# Designing a minibinder against a lipocalin-like domain

A site built mostly of β-strands poses a mixed chemical problem: nonpolar side chains lie among charged ones and exposed backbone groups, and a binder must compensate for the water it displaces from polar atoms. Here the target is a lipocalin-like domain-containing protein, and its partner is a helical minibinder of 65 residues. Every structure, gain, loss and tie described here is estimated by computation rather than measured.

Target sequence: MKHILPFFLTTLGAYIALPATGQQLTGTWQLTAADMIMPDGKQERDYGANPHGIAIFTADGHYTVEIFREQRMPFASKDREKGTPEEYRDAVLSMSCHFGTYEVDPVKGTIRFHIDKASFPNSDGTTRENTFILKEDQLSWQLPPRPNGEIPISVFRRIR

Starting binder: SSSSSSLSSAERERLRRQIRETAREMKEEGASPAQLKSFAQFVKRNFGDFDDEDDEFFRRVILSS

The predicted pose of the binder on its target:
């Protein structure tokens, strides 16, 4: 009784043939929105009308997510070591970046991020699991509610 | 890209499951009913493949998930 013979297709092609439709996040994604759902349900463009950002998920399980507000305060001194308190504060609050490794549960529709480093240092070395919505070339996820109840939502479109 | 939809029945059910699971997580994390309604409207606007037969699904997502 030999039941091993049917496995040829699963070993050679499985990596590429894994659900490339909808559930596979591998690729490069451009940020199209970084919005906020307010506690009263209104949507606001917290990062501006045209925020900038990129998400990259590699086939070997690495990722980076980089999100920047449309307008950010330049340092008047042009010296990163000579900012005002407001300039340093804006530089920190006007972006959200992290990288590391990731896993996807395509059945549940969850991404698990193993964060190596983040722009917010308290996220270093943590694991974050979020649900996502993926249809063709559009991807979105939300972040946990902030202490004031605002819910950030990020939207990306695949560029390759 | 994506102006025209070609969702099969299975793809529609998968998308509904993702939306339901997301809304459930939002509710567990403290999202208000108004925020869940706003999320449902956001999904309809941005993912574009829903019609009147999905109205009951979205109503239930807001209320119970």

All changes are in the binder. Each mutant is made from the running best, initially the starting binder, and compared with it.

## p.Leu7Phe + p.Arg14Pro

Problem: What do an aromatic loop residue and a proline in helix 1 do?

Solution: Predicted binding is about the same, and neither change is kept. Binder Leu7 and Arg14 only graze target Lys135 and Gln23, respectively, so there may be little to lose. Their replacements make no lasting contact, and binder Asp49 loses its salt bridge to target Lys135.

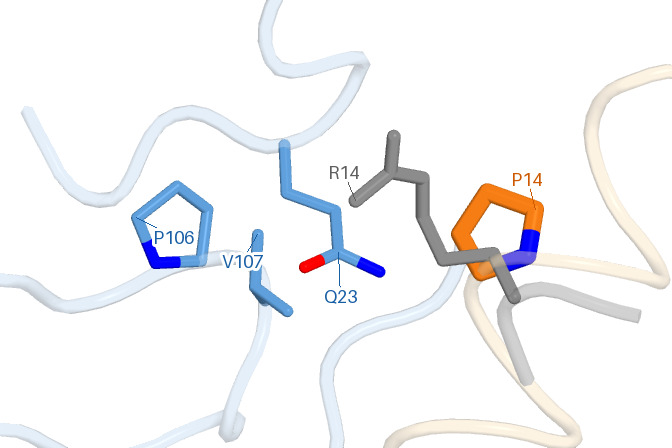
The p.Arg14Pro change near target Gln23, Pro106 and Val107, with the old side chain gray, the new one orange and target residues blue. Throughout, dashed lines are the polar contacts of just the one model drawn; the text goes by what most predictions agree on, which may be fewer bonds.

## p.Thr22His + p.Phe47Glu

Problem: How does the binder fare with histidine in helix 1 and an acid in helix 2?

Solution: Predicted binding is far weaker, and the mutant is dropped. In the running best, Thr22 hydrogen-bonds to target Thr131, and Phe47 rests against target Ile133, Lys135, Gln138 and Ser140. The mutant cannot be placed reliably, so a penalty for burying charge is only one possible explanation.

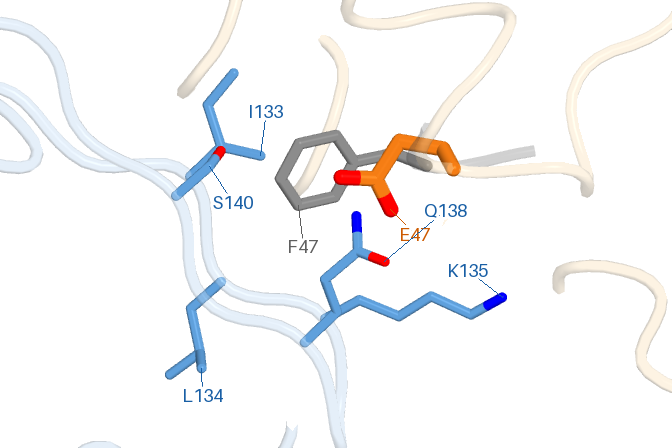
The p.Phe47Glu change beside target Ile133, Lys135, Gln138 and Ser140.

## p.Glu25Asn + p.Glu29Ser

Problem: What if two glutamates in helix 1 become shorter and neutral?

Solution: The pair is predicted to stabilize the complex and joins the running best. Binder Asn25 still touches target Thr131, without glutamate's hydrogen bonds, and Ser29 keeps target Pro145 but not Pro144. Target Lys135 gains contact with binder Leu7 and loses its salt bridge to binder Asp49. Neutral side chains may cost less to withdraw from water here.

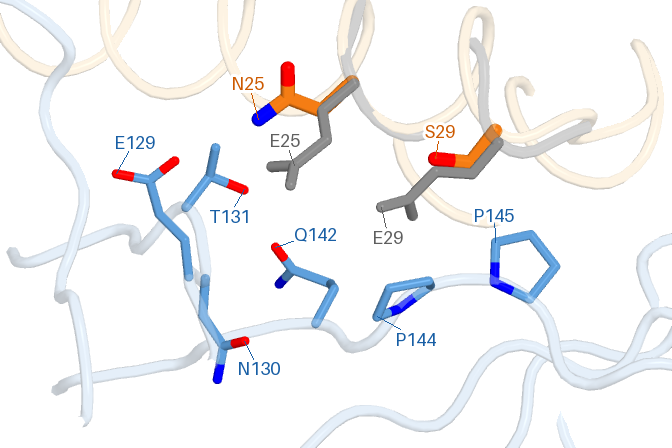
The p.Glu25Asn + p.Glu29Ser changes near target Thr131, Pro144 and Pro145.

## p.Gln18Met + p.Phe39Trp

Problem: What comes of methionine in helix 1 and a larger ring in helix 2?

Solution: Predicted binding hardly moves, so the running best stands. Binder Met18 trades a hydrogen bond to the target's Leu134 backbone for broader packing. Trp39 retains contact with target Ile133 and Gln142 and hydrogen-bonds to the latter, while binder Thr22 loses its bond to target Thr131. Gains and losses may cancel.

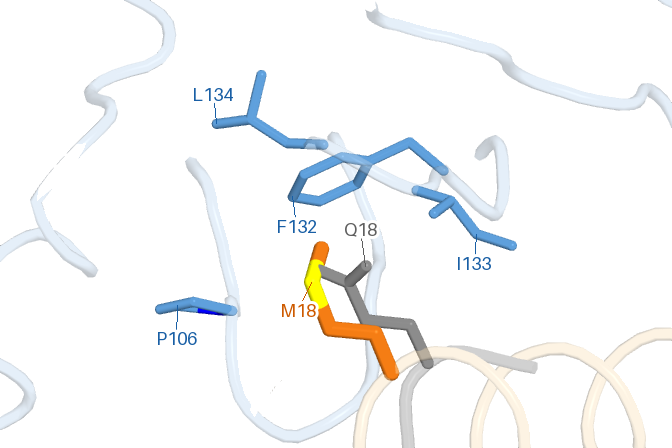
The p.Gln18Met change beside target Phe132, Ile133 and Leu134.

## p.Glu21Asn

Problem: Does replacing an acid at the interface's edge matter?

Solution: Predicted binding is stronger, and Asn21 is carried forward. Both side chains merely brush target Lys108 and Thr131 from helix 1, with asparagine also approaching target Val107. These faint contacts do not explain the gain.

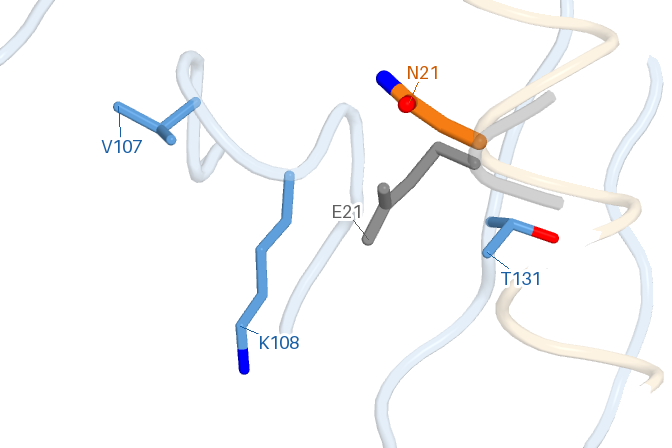
The p.Glu21Asn change near target Val107, Lys108 and Thr131.

## p.Asn25Asp + p.Gln35Ser

Problem: What happens when position 25 regains a charge and position 35, in helix 2, shrinks?

Solution: The pair is predicted to destabilize the complex and is discarded. Binder Gln35 packs against target Ile37, Met38, Pro39 and Ile151 and bonds to the target's backbone, whereas Ser35 retains only a hydrogen bond to the Met38 backbone. Binder Asp25 still touches target Thr131. Lost packing, restored charge or both could be responsible.

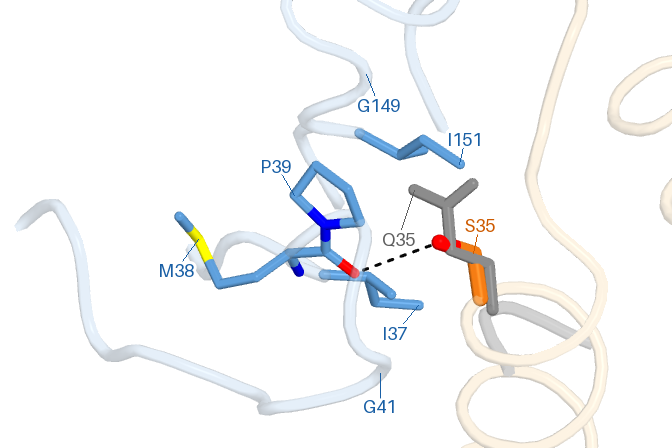
The p.Gln35Ser change beside target Ile37, Met38, Pro39 and Ile151.

## p.Phe39Arg + p.Phe47His

Problem: How does the interface respond when two phenylalanines in helix 2 turn polar?

Solution: Binding is predicted to be far weaker, and both phenylalanines stay. Binder Arg39 leaves target Ile133 for Ile37 and Ile153 and hydrogen-bonds to target Ser140 and Gln142. His47 also bonds to target Ser140 but stops packing against Lys135. The new bonds probably cannot repay the cost of placing polar groups among isoleucines.

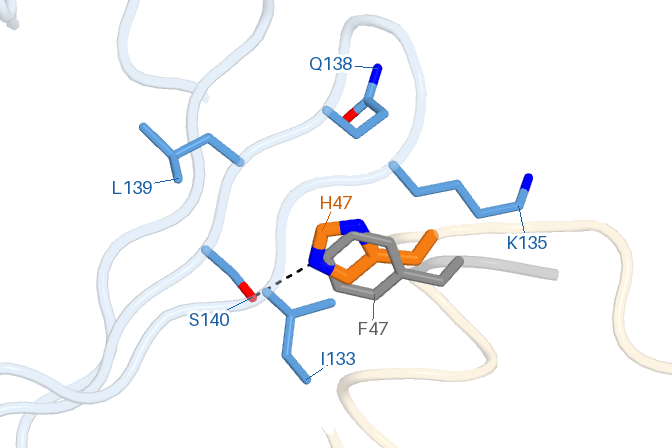
The p.Phe47His change beside target Ile133, Lys135 and Ser140.

## p.Thr22Ala + p.Gln35Val

Problem: What is the effect of a small nonpolar residue in each of these helices?

Solution: Stronger predicted binding makes this mutant the running best. Binder Ala22 preserves contact with target Thr131. Val35 gives up glutamine's hydrogen bonds but stays against target Ile37 and Pro39, while binder Met26 and Phe39 now reach target Ile151 and Ile37, respectively. Nonpolar packing may outweigh the lost bonds, though neither change is tested alone.

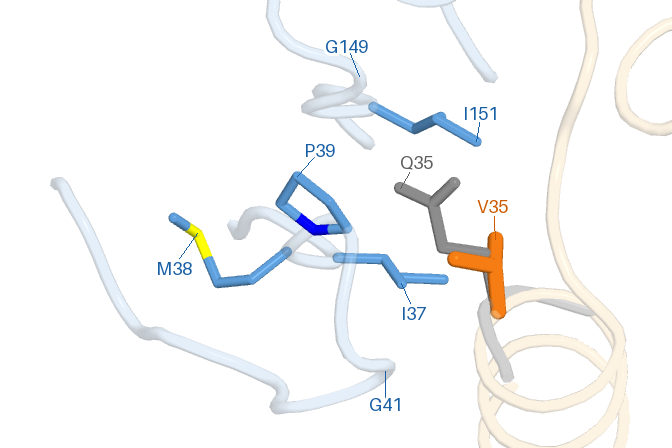
The p.Gln35Val change beside target Ile37, Met38 and Pro39.

## p.Glu28Ala

Problem: What follows from removing another glutamate from helix 1?

Solution: Predicted binding is essentially unchanged, and Glu28 remains. Neither side chain makes sustained contact with the target, which probably explains the indifference.

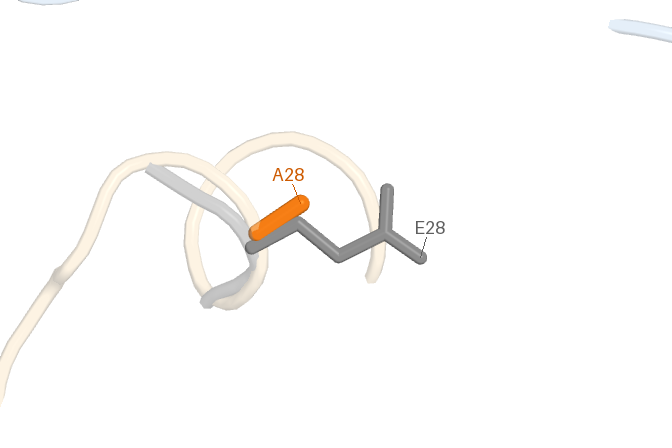
The p.Glu28Ala change, with no target residue near enough to draw.

## p.Ser29Asp + p.Asn46Phe

Problem: How do an acid in helix 1 and an extra ring in helix 2 combine?

Solution: Together they weaken predicted binding and are set aside. Binder Asp29 still touches target Pro145, and Phe46 keeps a backbone hydrogen bond to target Gln138 while reaching Ala33 and Val155. However, binder Leu7 and Leu15 lose target Lys135, and binder Arg45 approaches the target's own Arg45, possibly adding repulsion.

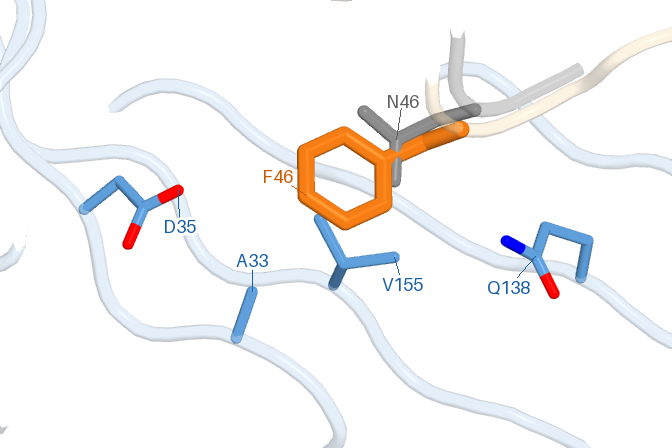
The p.Asn46Phe change near target Ala33, Asp35, Gln138 and Val155.

## p.Asn46Phe

Problem: What does that ring do alone?

Solution: It leaves predicted binding about level and is not adopted. Binder Phe46 again reaches target Ala33 and Val155, and binder Arg45 forms a salt bridge with target Asp35, but packing around target Lys135 is lost. The comparison suggests that binder Asp29 contributes to the preceding mutant's decline.

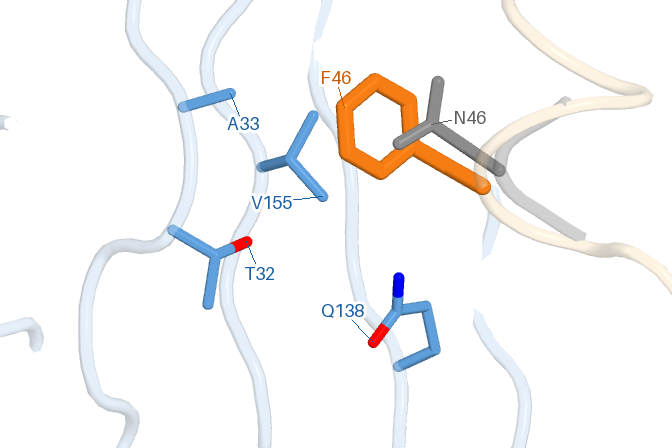
The p.Asn46Phe change near target Thr32, Ala33, Gln138 and Val155.

## p.Leu15Ile

Problem: Does the branching of this helix 1 side chain matter?

Solution: The predicted effect is negligible, so Leu15 stays. Either isomer lies against target Lys135, whose hydrocarbon stem seems to accept both. Elsewhere, binder Ile19 gains contact with target Ile133, and binder Asp49 stops packing against target Lys135.

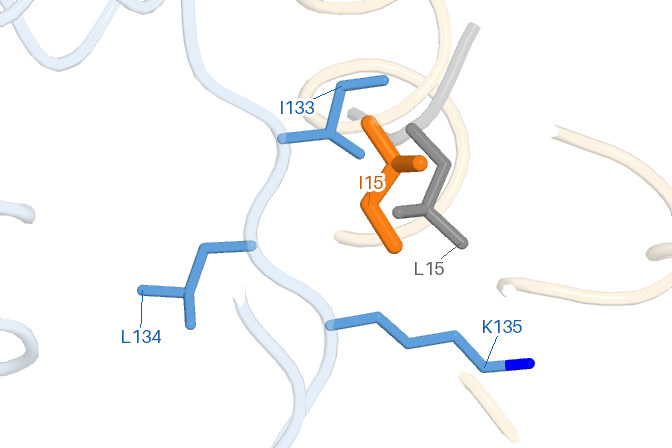
The p.Leu15Ile change beside target Ile133, Leu134 and Lys135.

## p.Val35Tyr + p.Asp49Glu

Problem: What if position 35 becomes aromatic and a loop acid grows longer?

Solution: These changes are predicted to destabilize the complex greatly, and neither is retained. Beforehand, binder Val35 sits against target Ile37 and Pro39, and Asp49 forms a salt bridge with target Lys135. No trustworthy arrangement emerges for the mutant, so its contacts cannot supply a reason.

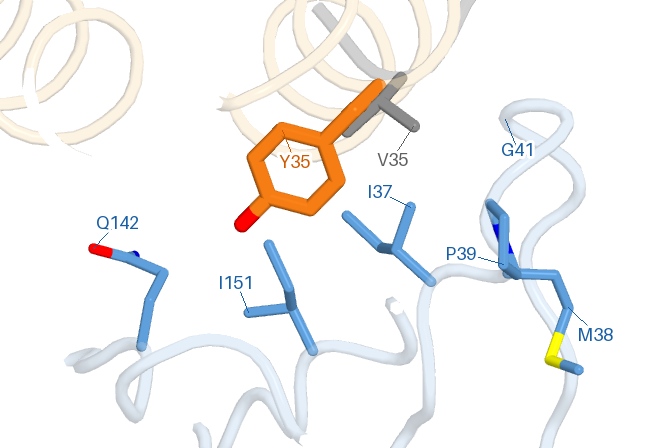
The p.Val35Tyr change near target Ile37, Pro39 and Ile151.

## p.Asn25Tyr + p.Val35Tyr

Problem: How do tyrosines at both 25 and 35 fare?

Solution: Predicted binding is much weaker, leaving the running best in place. Binder Tyr25 keeps target Thr131 and adds Thr110, but Tyr35 abandons target Ile37 and Pro39 for Ile151. Binder Ser38 also loses its hydrogen bonds to target Gln43, suggesting that added bulk disturbs the seating of helix 2.

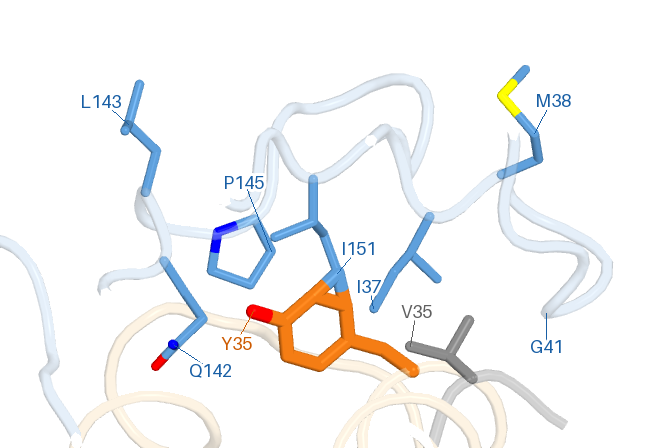
The p.Val35Tyr change near target Ile37, Gln142, Pro145 and Ile151.

## p.Leu15Ile + p.Phe47Pro

Problem: What happens when isoleucine at 15 accompanies proline in helix 2?

Solution: The mutant has weaker predicted binding and is dropped. Binder Ile15 maintains contact with target Lys135. Pro47 touches target Ile133 and Lys135 but misses Gln138, Leu139 and Ser140, and binder Asn46 loses its backbone bond to target Gln138. Since Ile15 alone is neutral, proline is the likely cause, covering less surface and perhaps distorting the helix.

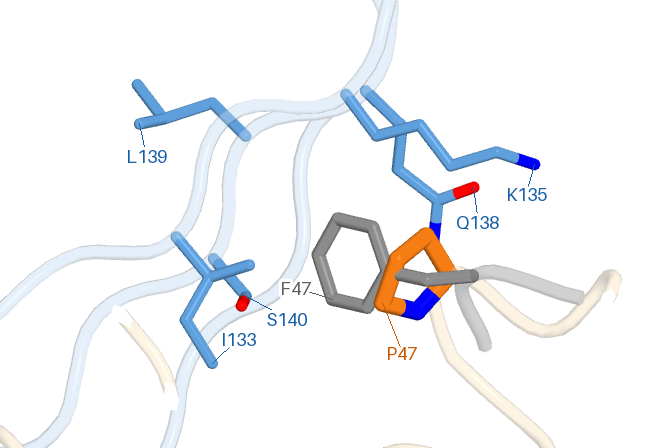
The p.Phe47Pro change beside target Ile133, Lys135, Gln138, Leu139 and Ser140.

## p.Met26Leu + p.Asn46Phe

Problem: What results from pairing a branched residue at 26, in helix 1, with phenylalanine at 46?

Solution: The combination is predicted to destabilize the complex and is not kept. Binder Leu26 holds target Ile151 but loses Gln142, while Phe46 again meets target Ala33 and Val155. Binder Ala22 and Phe39 lose target Thr131 and Ile37, respectively. Because Phe46 alone is neutral, methionine's flexible reach may matter.

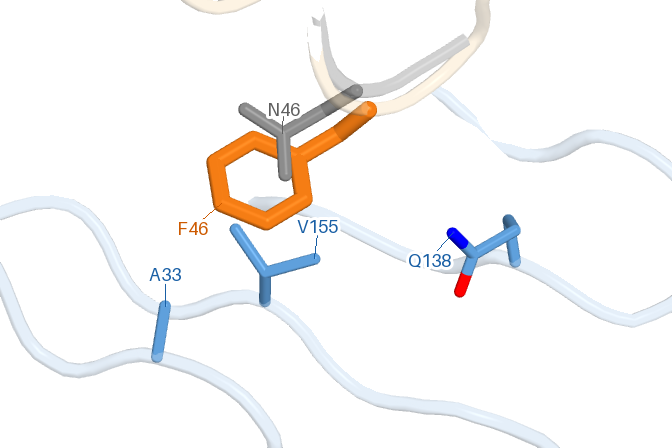
The p.Asn46Phe change near target Ala33, Gln138 and Val155.

## p.Val35Phe + p.Ser38Tyr

Problem: What do aromatic rings on neighboring turns of helix 2 do?

Solution: Predicted binding is weaker, and the running best holds. Binder Phe35 keeps target Ile37 but exchanges Pro39 for Ile151 and Ile153. Tyr38 retains a side-chain hydrogen bond to target Gln43, yet loses the backbone-mediated bonds to target Gly41 and Gln43. This stretch appears to suit smaller residues, though the two effects cannot be separated.

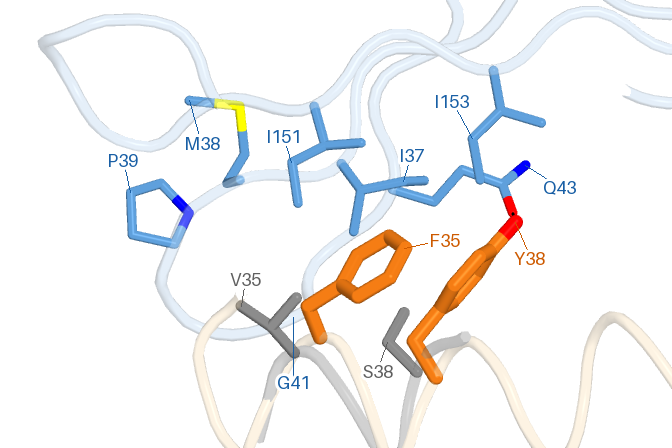
The p.Val35Phe + p.Ser38Tyr changes near target Ile37, Pro39, Gly41 and Gln43.

## The resulting design

The overall best carries p.Glu21Asn + p.Thr22Ala + p.Glu25Asn + p.Glu29Ser + p.Gln35Val. Its predicted binding is far stronger than the starting binder's, and its interface is modelled with confidence.

Final sequence: SSSSSSLSSAERERLRRQIRNAARNMKESGASPAVLKSFAQFVKRNFGDFDDEDDEFFRRVILSS

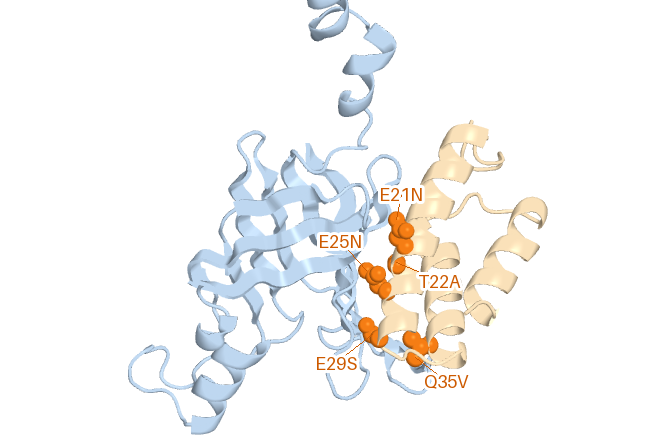
The whole final complex, with the target pale blue, the binder pale orange and side chains that differ from the start as orange spheres.

## What does this target want from a binder?

The predictions favor a nonpolar face on helix 2. Binder Phe39 and Phe47 share target Ile133, Phe42 covers target Ile153 and Val155, and compact Val35 fits against target Ile37 and Pro39. Beside them, the small binder residue Ser38 hydrogen-bonds to target Gly41 and Gln43.

On helix 1, they favor modest, neutral side chains at 21, 22, 25 and 29, and a flexible methionine at 26. Binder Arg14 and Gln18 bond to the target's Leu134 backbone, while binder Leu7, Leu15 and Asp49 surround target Lys135.

The predictions argue against acids at 25 and 29, serine at 35, large rings at 35 and 38, polar replacements at 39 and 47, and proline at 47, although this evidence comes from paired changes. Extra contacts alone, such as those of binder Phe46, do not ensure stronger predicted binding.